Designing an antibody Fv against an immunity protein 30 domain-containing protein

The target is the immunity protein 30 domain-containing protein from Komagataeibacter xylinus.

Target sequence (residues named without a prefix): MIYEGPRDMTDQEIEAVLSDSAAGARRRIEAVLSAIYYGECEWAGDILIKEFSRADEDERISLCILSGTYYLMRKTTYRIRESLALAKAFHKTVNKQIPYAEGTVQDCIEELEHCMKIFGKK

Starting Fv (heavy chain H: and light chain L:, each numbered sequentially): VH: QVQLVQSGAEVKKPGASVKVSCKASGYHFILDVSHWVRQAPGQGLEWMGNIIFFFNKTNYAEKFKNRVTMTRDTSISTAYMELSRLRSDDTAVYYCARSTMSAGFLYWGQGTLVTVSS VL: DIVMTQSPLSLPVTPGEPASISCRSSQNLLYHGLFDYLEWYLQKPGQSPQLLIYKASRRFSGVPDRFSGSGSGTDFTLKISRVEAEDVGVYYCFQSLQLPLTFGQGTKVEIK

Modelled complex:
């Protein structure tokens, strides 16, 4: 029986993967996931927003899930309005022929709006 | 279009093992989780465990923990469930299902009937 | 383990009329005040289960809007505003908050 969580990548390893134009989508998502679990909170938020902006559609669907995870787990509102704006823009263009895609993006939007309410100002 | 296709029906004797496969086609989701759910004849659904593909991390219901092994092969998008030391009350349809880490069982296989009889 | 209890276990219905199924969890399913990790599945005769509702009230893509979920905490309801012949089968509530993940007993909906 094998138990493995997300690989704990060093900050340098994460940056190397994300700066490598030849890295595949799975490697990039692994790096983002390691950042949101183990990295400094604002640095991880910066990575998440940057990767969302440059990702293709399939990666953006996954990054929506990671965005919700980040804000819920870290209990933060760091740049959350930017994340929400990116998710809302993506919702307008997401391929509705992928049956889970629109719902996943909509859930991300609702999760971020809820985090703003709960973790925002008193 | 996403489709989960399971291996065919099995007939086993008590004490044997069974390994059921579940292959996804048309499915491309990086953060998927594969679950196994069984249903004895005329009974409800019973969750057995899952495997988080990305992390190769398993979680088993306590009832099955010492008899079940869940594995995956990411290169062919296939999950496996092996149940050992079979007994007659293991007779059931075994379903695979795929979820994300944040949503429900989005896709289900067709089910695999495993019959355990002496 | 979180025990999921459905009521009724058998529900004969007349087409065109509403139907309602109750689900109670032995523990609170509301995650950090954000979402209830409660799902509803339908298993039509001879078929695999299919997702209807997740996070207590969110319809899955392609599910008709005559299905609605409500409730929070420990008490949840699935409603069908106008039952159709294709809605027959067994409905299960399911909690996805805490391992082991657990189903309710099922509610068999059939045309009377």
């Amino acid at each position: 029986m094998i138990y493995e969580g997300p690989r704990d990548m060093t900050d340098q390893e994460i940056e190397a993967v994300l700066s490598d134009s030849a890295a595949g989508a799975r490697r990039r998502i692994e790096a983002v996931l390691s950042a949101i679990y183990y990295g400094e909170c604002e640095w991880a938020g910066d990575i998440l927003i940057k990767e969302f902006s440059r990702a293709d559609e399939d990666e953006r669907i996954s990054l929506c899930i990671l965005s919700g995870t980040y804000y819920l787990m870290r209990k933060t509102t760091y740049r959350i309005r930017e994340s929400l704006a990116l998710a809302k823009a993506f919702h307008k263009t997401v391929n509705k022929q992928i049956p889970y895609a629109e719902g996943t993006v909509q859930d991300c939007i609702e999760e971020l709006e809820h985090c703003m309410k709960i973790f925002g100002k008193k | 279009q996403v489709q989960l296709v399971q291996s065919g029906a099995e007939v086993k004797k008590p004490g044997a093992s069974v390994k059921v496969s579940c292959k996804a086609s048309g499915y491309h989701f990086i953060l998927d989780v594969s679950h196994w759910v069984r249903q004895a004849p005329g009974q409800g659904l019973e969750w057995m465990g899952n495997i988080i593909f990305f992390f190769n991390k398993t979680n088993y219901a306590e009832k099955f923990k010492n008899r079940v092994t869940m594995t995956r092969d990411t290169s062919i998008s296939t999950a496996y469930m092996e149940l050992s030391r079979l007994r007659s009350d293991d007779t059931a349809v075994y379903y695979c299902a795929r979820s994300t880490m944040s949503a429900g069982f989005l896709y289900w296989g067709q089910g695999t009937l495993v019959t355990v009889s002496s | 383990d979180i025990v999921m209890t459905q009521s009724p276990l058998s529900l004969p219905v007349t087409p065109g009329e509403p139907a309602s199924i109750s689900c109670r969890s032995s523990q609170n399913l509301l995650y950090h005040g954000l979402f209830d990790y409660l799902e509803w599945y339908l298993q039509k005769p001879g078929q695999s289960p299919q997702l209807l509702i997740y996070k207590a009230s969110r319809r899955f893509s392609g599910v008709p809007d005559r299905f609605s979920g409500s409730g929070s905490g420990t008490d949840f309801t699935l409603k069908i505003s106008r039952v159709e012949a294709e809605d027959v089968g067994v409905y299960y509530c399911f909690q996805s908050l805490q391992l082991p993940l657990t189903f309710g007993q099922g509610t068999k909906v059939e045309i009377k």

All structures and binding effects here are computed predictions, not measurements.

1. The first trial pairs L:Tyr54Leu with L:Arg58Tyr, which is expected to weaken binding. In the starting design, framework residue L:Tyr54 lies against Asp107 and hydrogen bonds to it, while L:Arg58 in CDR-L2 forms salt bridges with Asp107 and Glu110. The variant cannot be placed reliably on the target, so its contacts are unknown. Losing a hydroxyl and a positive charge beside an acidic patch is a plausible cause, though the two effects can't be separated. The starting design remains the incumbent.

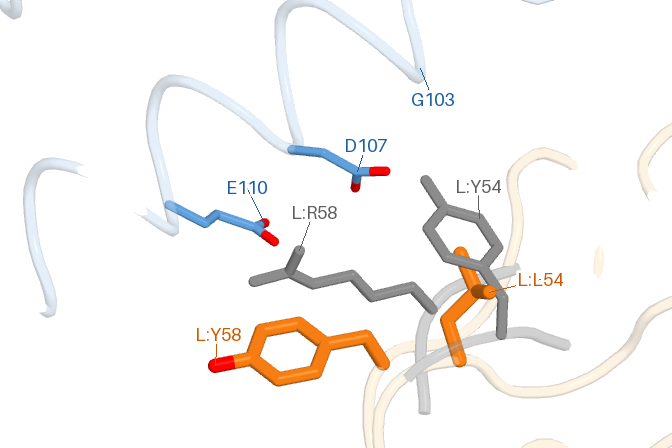
L:Tyr54Leu and L:Arg58Tyr near Asp107 and Glu110, with old side chains in gray, new ones in orange and target residues in blue. The close-ups each come from a single predicted structure, whose polar contacts are dashed; some don't hold up in repeat predictions, and the text doesn't count them.

2. For H:Phe54Leu with H:Met101Leu, the predicted binding outlook is strongly positive. In CDR-H2, H:Phe54 rests on Glu30 and Leu33, whereas the smaller leucine meets Arg26. In CDR-H3, H:Met101 only grazes the target's Tyr37, whereas H:Leu101 makes a backbone-to-backbone hydrogen bond with Met1. The whole pose shifts, and L:Tyr37 also comes to lie against Met1. The new side chains may allow a seating that engages the target's N-terminus, but neither change can be credited alone. Both carry forward in the new incumbent.

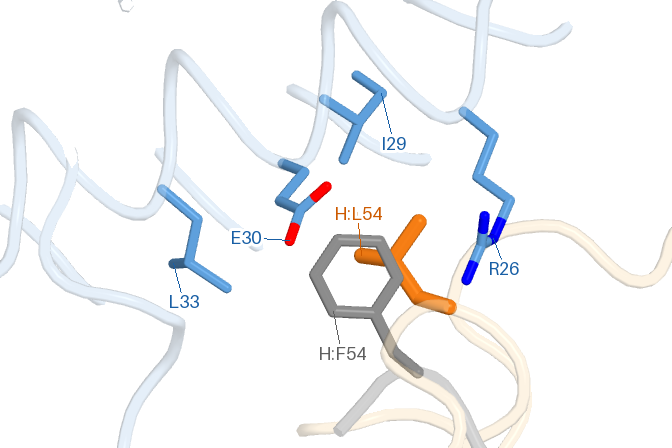
H:Phe54Leu with Arg26, Ile29, Glu30 and Leu33.

3. Modeling suggests that with L:Tyr31Glu the binder keeps about the same affinity. This CDR-L1 tyrosine sits against Met1, which the glutamate hardly reaches. Elsewhere, L:His32 picks up Leu72, while H:His28 leaves Asp58, H:Tyr107 leaves Tyr100, and the backbone of L:Leu34 loses its hydrogen bond to His114. The ring at this position seems dispensable here, though a charge brings no evident benefit. The incumbent stays.

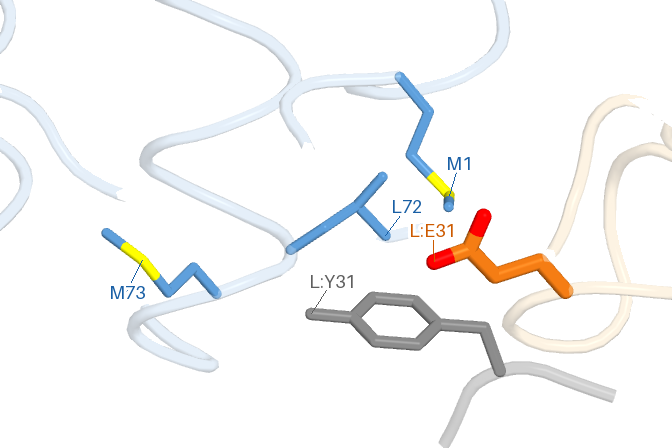
L:Tyr31Glu with Met1, Leu72 and Met73.

4. The computed binding call for L:Leu34Trp with L:Tyr54Val is a loss. L:Leu34, in CDR-L1, nestles among Leu72, His114 and Ile118, and its backbone hydrogen bonds to His114. Tryptophan keeps only side-chain contact with His114. Meanwhile, L:Val54 has no lasting hold on the target, giving up the tyrosine's packing and hydrogen bond with Asp107. H:Phe29 gains Ile61 and H:His28 loses Asp58. Either an oversized ring or the missing tyrosine could be responsible, and neither change is kept.

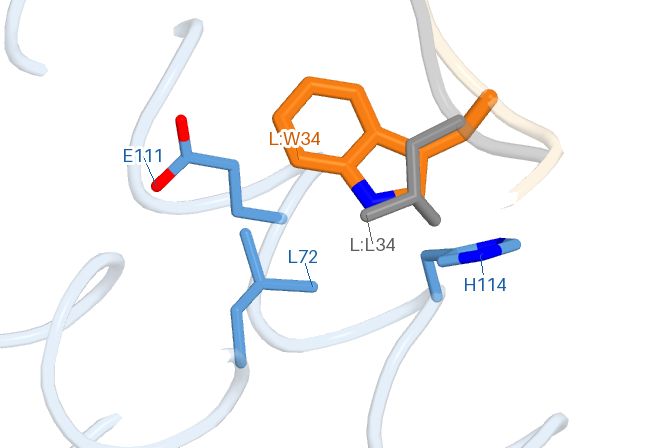
L:Leu34Trp with Leu72, Glu111 and His114, the old binder laid onto the new pose.

5. L:Leu34Asn on its own is expected to weaken binding. Asparagine still touches Leu72 and His114 and hydrogen bonds to the latter, but Ile118 and the original backbone hydrogen bond are lost. New contacts from H:Tyr27 to Ile98 and from H:Phe29 to Ile61 don't make up for it, and H:His28 again leaves Asp58. Asparagine is close to leucine in shape, so the likely problem is polarity: an amide gives up favorable interactions with water to enter a largely greasy site. The incumbent stays.

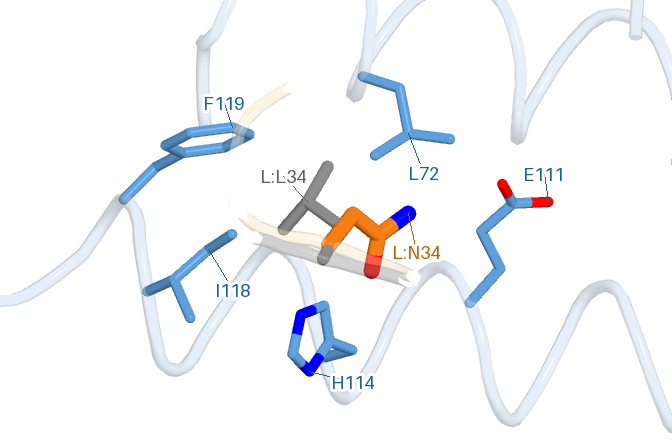
L:Leu34Asn with Leu72, His114, Ile118 and Phe119.

6. For H:Leu31Arg, the predicted outlook is strongly negative. This CDR-H1 leucine lies against Ile29 and Ser62. Arginine keeps Ser62 and reaches the backbone of Asp58 with a hydrogen bond, but lets go of Ile29. The contacts of H:His28 with Asp58, H:Tyr107 with Tyr100 and L:Leu34 with Leu72 also disappear, while L:His32 gains Leu72. A hydrogen bond is probably poor payment for putting a long, charged side chain between hydrophobic helix faces. The incumbent keeps its leucine.

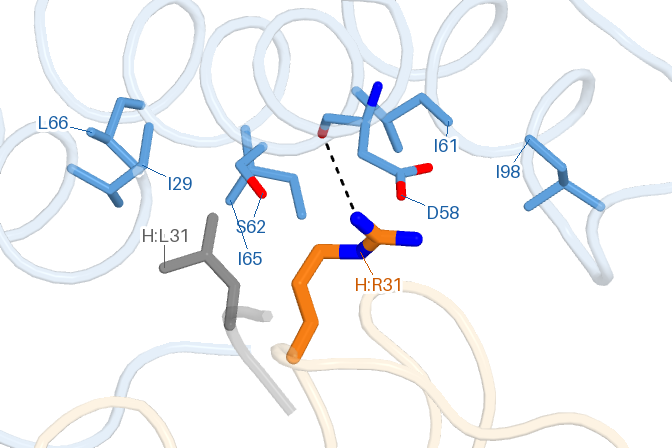
H:Leu31Arg with Ile29, Asp58, Ser62, Ile65 and Leu66.

7. With L:Leu34Ile, the modeled affinity stays about where it was. Isoleucine holds on to Leu72 and His114 but loses Ile118 and the backbone hydrogen bond, and H:His28 slips off Asp58. Asparagine gave up those same contacts and did worse, which suggests that aliphatic character matters more here than any particular contact. The incumbent is unchanged.

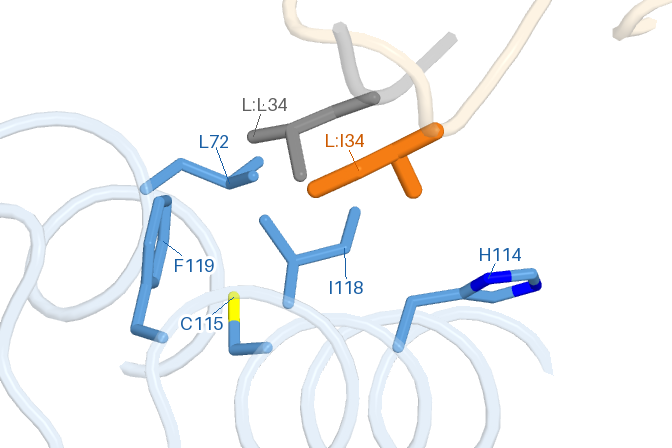
L:Leu34Ile with Leu72, His114, Cys115, Ile118 and Phe119.

8. The predicted binding call for L:Leu34Phe is a loss. The ring touches Leu72 and His114 and reaches Phe119, at the cost of Ile118 and the backbone hydrogen bond. H:Tyr107 gains Pro99, but L:Tyr37 comes away from Met1 and H:His28 from Asp58. Being hydrophobic is apparently not enough, and a bulky, flat ring may disturb how the rest of CDR-L1 sits. The change is dropped.

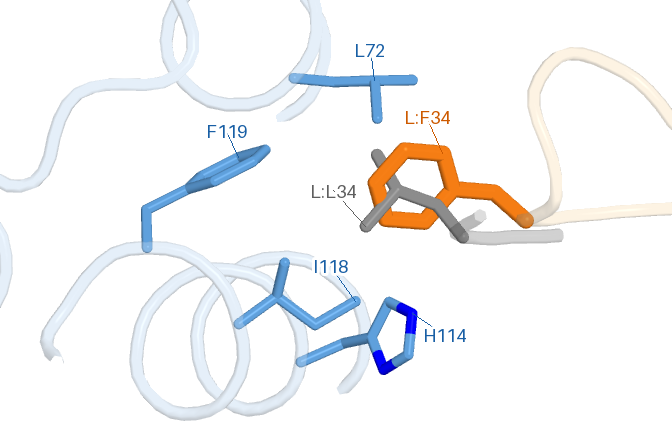
L:Leu34Phe with Leu72, His114, Ile118 and Phe119.

9. L:His32Asn is expected to improve binding. The CDR-L1 histidine lies against Lys75 and hydrogen bonds to it. Asparagine stays beside Lys75 but directs its hydrogen bond to the backbone of Leu72. L:Leu34 adds Cys115 and H:Phe29 adds Ile61, while H:Tyr107 loses Tyr100. H:His28 loses Asp58 too, but that has now happened in better, equal and worse variants, so it explains little. The small amide probably helps by fastening the loop to the target's main chain, a less mobile partner than a lysine side chain. This variant becomes the incumbent.

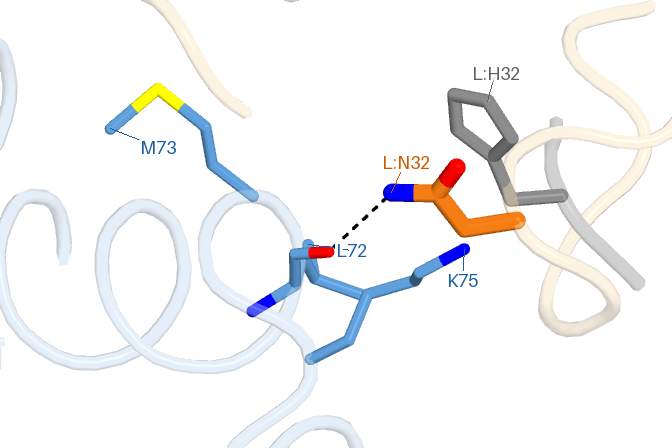
L:His32Asn with Leu72, Met73 and Lys75.

10. For L:Tyr37Arg with L:Leu99Ile, the computed outlook is strongly negative. L:Tyr37 in CDR-L1 covers Met1, and L:Leu99 in CDR-L3 leans on Tyr3. Neither replacement keeps a stable contact with the target. The salt bridge from H:Lys57 to Glu4 also goes, as do the contact of L:Tyr31 with Leu72 and the hydrogen bond of L:Asn32 to its backbone. Loosening the grip on the N-terminal segment seems to unsettle neighboring loops, although the trial can't show which change does it. Both are discarded.

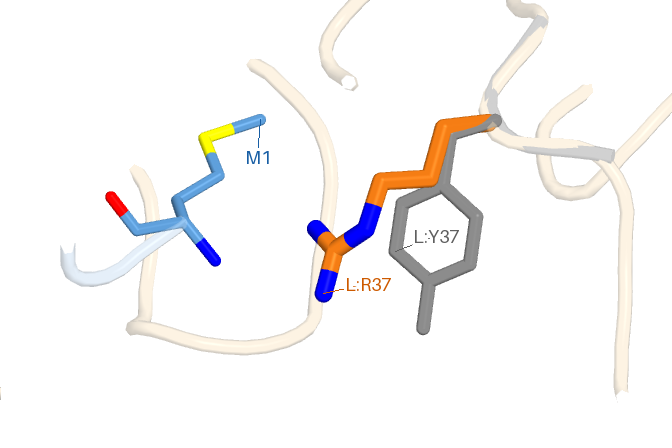
L:Tyr37Arg with Met1, the old binder laid onto the new pose.

11. Modeling suggests that the binder gains affinity with L:Leu34Val. In the incumbent, leucine touches Leu72, His114, Cys115, Ile118 and Phe119, with its backbone hydrogen bonded to His114. Valine gives up Cys115 and that bond but keeps the rest, and L:Lys55 now rests against Glu111. The contacts alone don't explain the gain. A compact aliphatic side chain may simply fit more comfortably, which would agree with isoleucine being tolerated while phenylalanine and asparagine fare worse. Those were tried before L:Asn32 was in place, so the comparison is imperfect. Valine joins the incumbent.

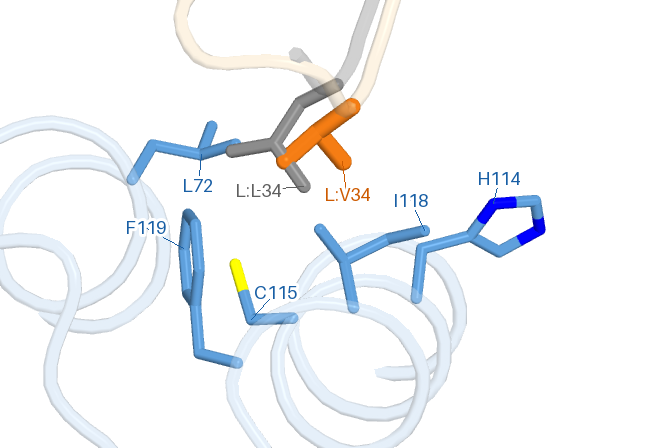
L:Leu34Val with Leu72, His114, Cys115, Ile118 and Phe119.

12. The computed binding call for L:Leu99Ala is essentially no change. Alanine loses the leucine's contact with Tyr3, L:Leu101 leaves that residue too, and L:Lys55 no longer rests against Glu111. However, H:Val33 and H:Ile52 move in on Tyr3, and H:Phe55 gains Gly5, so the heavy chain appears to compensate. This points toward L:Tyr37Arg as the more damaging change in trial 10, without proving it, since isoleucine and alanine need not behave alike. The incumbent stays.

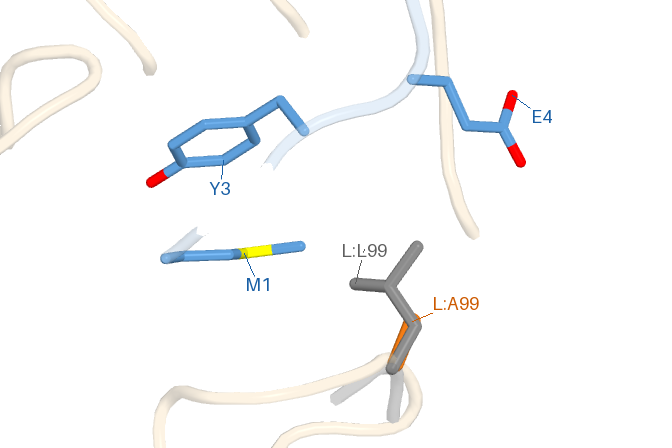
L:Leu99Ala with Met1, Tyr3 and Glu4.

13. L:Asn32Phe is expected to weaken binding sharply. Phenylalanine still lies against Lys75, but its side chain cannot hydrogen bond to the backbone of Leu72. Packing is also lost between L:Tyr31 and Met73, L:Val34 and Ile118, and L:Lys55 and Glu111. With histidine and asparagine both doing better, this position seems to need a hydrogen-bonding group, preferably a small one. The incumbent keeps its asparagine.

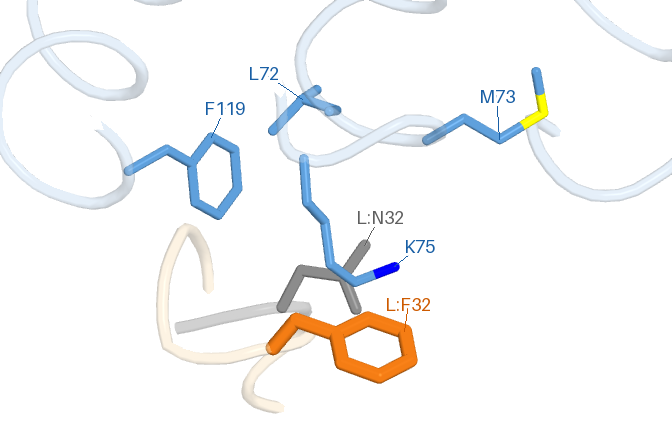
L:Asn32Phe with Leu72, Met73 and Lys75.

14. For H:Ile52Glu with H:Phe55Trp, both in CDR-H2, the predicted outlook is about neutral. H:Ile52 has no persistent target contact in the incumbent, and glutamate only brushes Tyr3 and Glu4. Tryptophan sits on Pro6 and Leu33 just as phenylalanine does, while H:Tyr27 loses Ile98 and Pro99. This edge seems to have room for a larger ring without rewarding it, although opposing effects could be canceling. Neither change is kept.

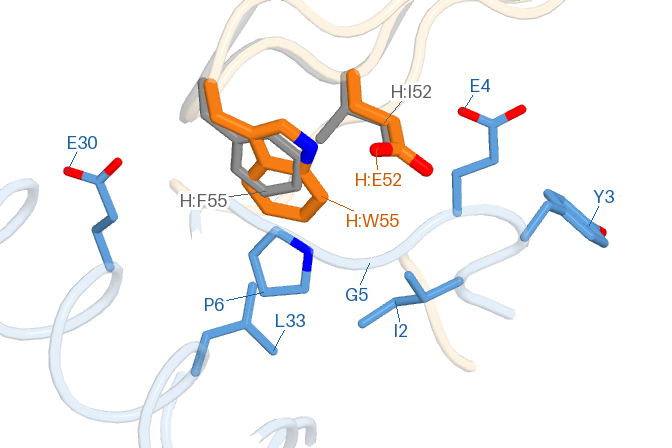
H:Ile52Glu and H:Phe55Trp with Tyr3, Glu4, Pro6 and Leu33.

The best design overall is the incumbent from trial 11, carrying H:Phe54Leu, H:Met101Leu, L:His32Asn and L:Leu34Val. It is predicted to bind far better than the starting design, and its interface is modeled with confidence.

Final sequence: VH: QVQLVQSGAEVKKPGASVKVSCKASGYHFILDVSHWVRQAPGQGLEWMGNIIFLFNKTNYAEKFKNRVTMTRDTSISTAYMELSRLRSDDTAVYYCARSTLSAGFLYWGQGTLVTVSS VL: DIVMTQSPLSLPVTPGEPASISCRSSQNLLYNGVFDYLEWYLQKPGQSPQLLIYKASRRFSGVPDRFSGSGSGTDFTLKISRVEAEDVGVYYCFQSLQLPLTFGQGTKVEIK

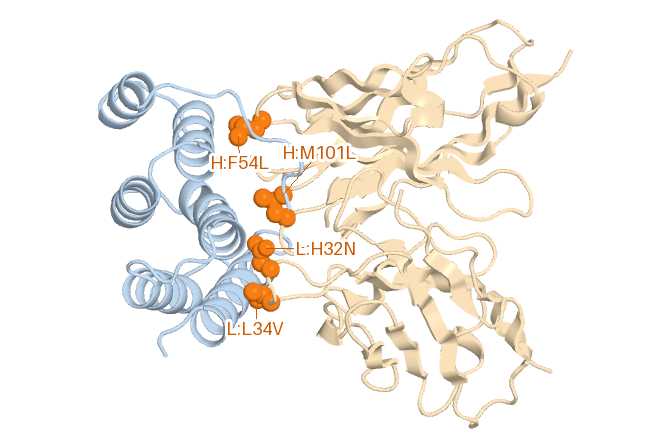
The whole final complex, with the target in pale blue, the binder in pale orange and side chains that differ from the start as orange spheres.

So what does this target want? On the helical face around Ile29, Ile61, Ile65 and Leu66, the predictions favor hydrophobic packing, supplied by H:Phe29, H:Ile30 and H:Leu31, and disfavor arginine at H:31. They favor H:Leu54 and H:Leu101 as a pair, the first beside Arg26 and the second bonding through its backbone to Met1. Either phenylalanine or tryptophan at H:55 can cover Pro6 and Leu33.

In CDR-L1, the predictions favor a small hydrogen-bonding side chain at L:32 for the backbone of Leu72, and a compact aliphatic one at L:34 for the site formed by Leu72, His114, Ile118 and Phe119. Asparagine and valine, respectively, are the best of those tried. Avoid phenylalanine at either position and asparagine at L:34.

The modeled interface also gives the target's acidic residues polar or positive partners: L:Tyr54 for Asp107, L:Arg58 for Glu110, L:Lys55 for Glu111 and H:Lys57 for Glu4. Keeping these, along with L:Tyr37 over Met1, is the cautious choice, though none was changed in isolation. L:31 and L:99 look more forgiving, but the replacements tried there bring no predicted gain.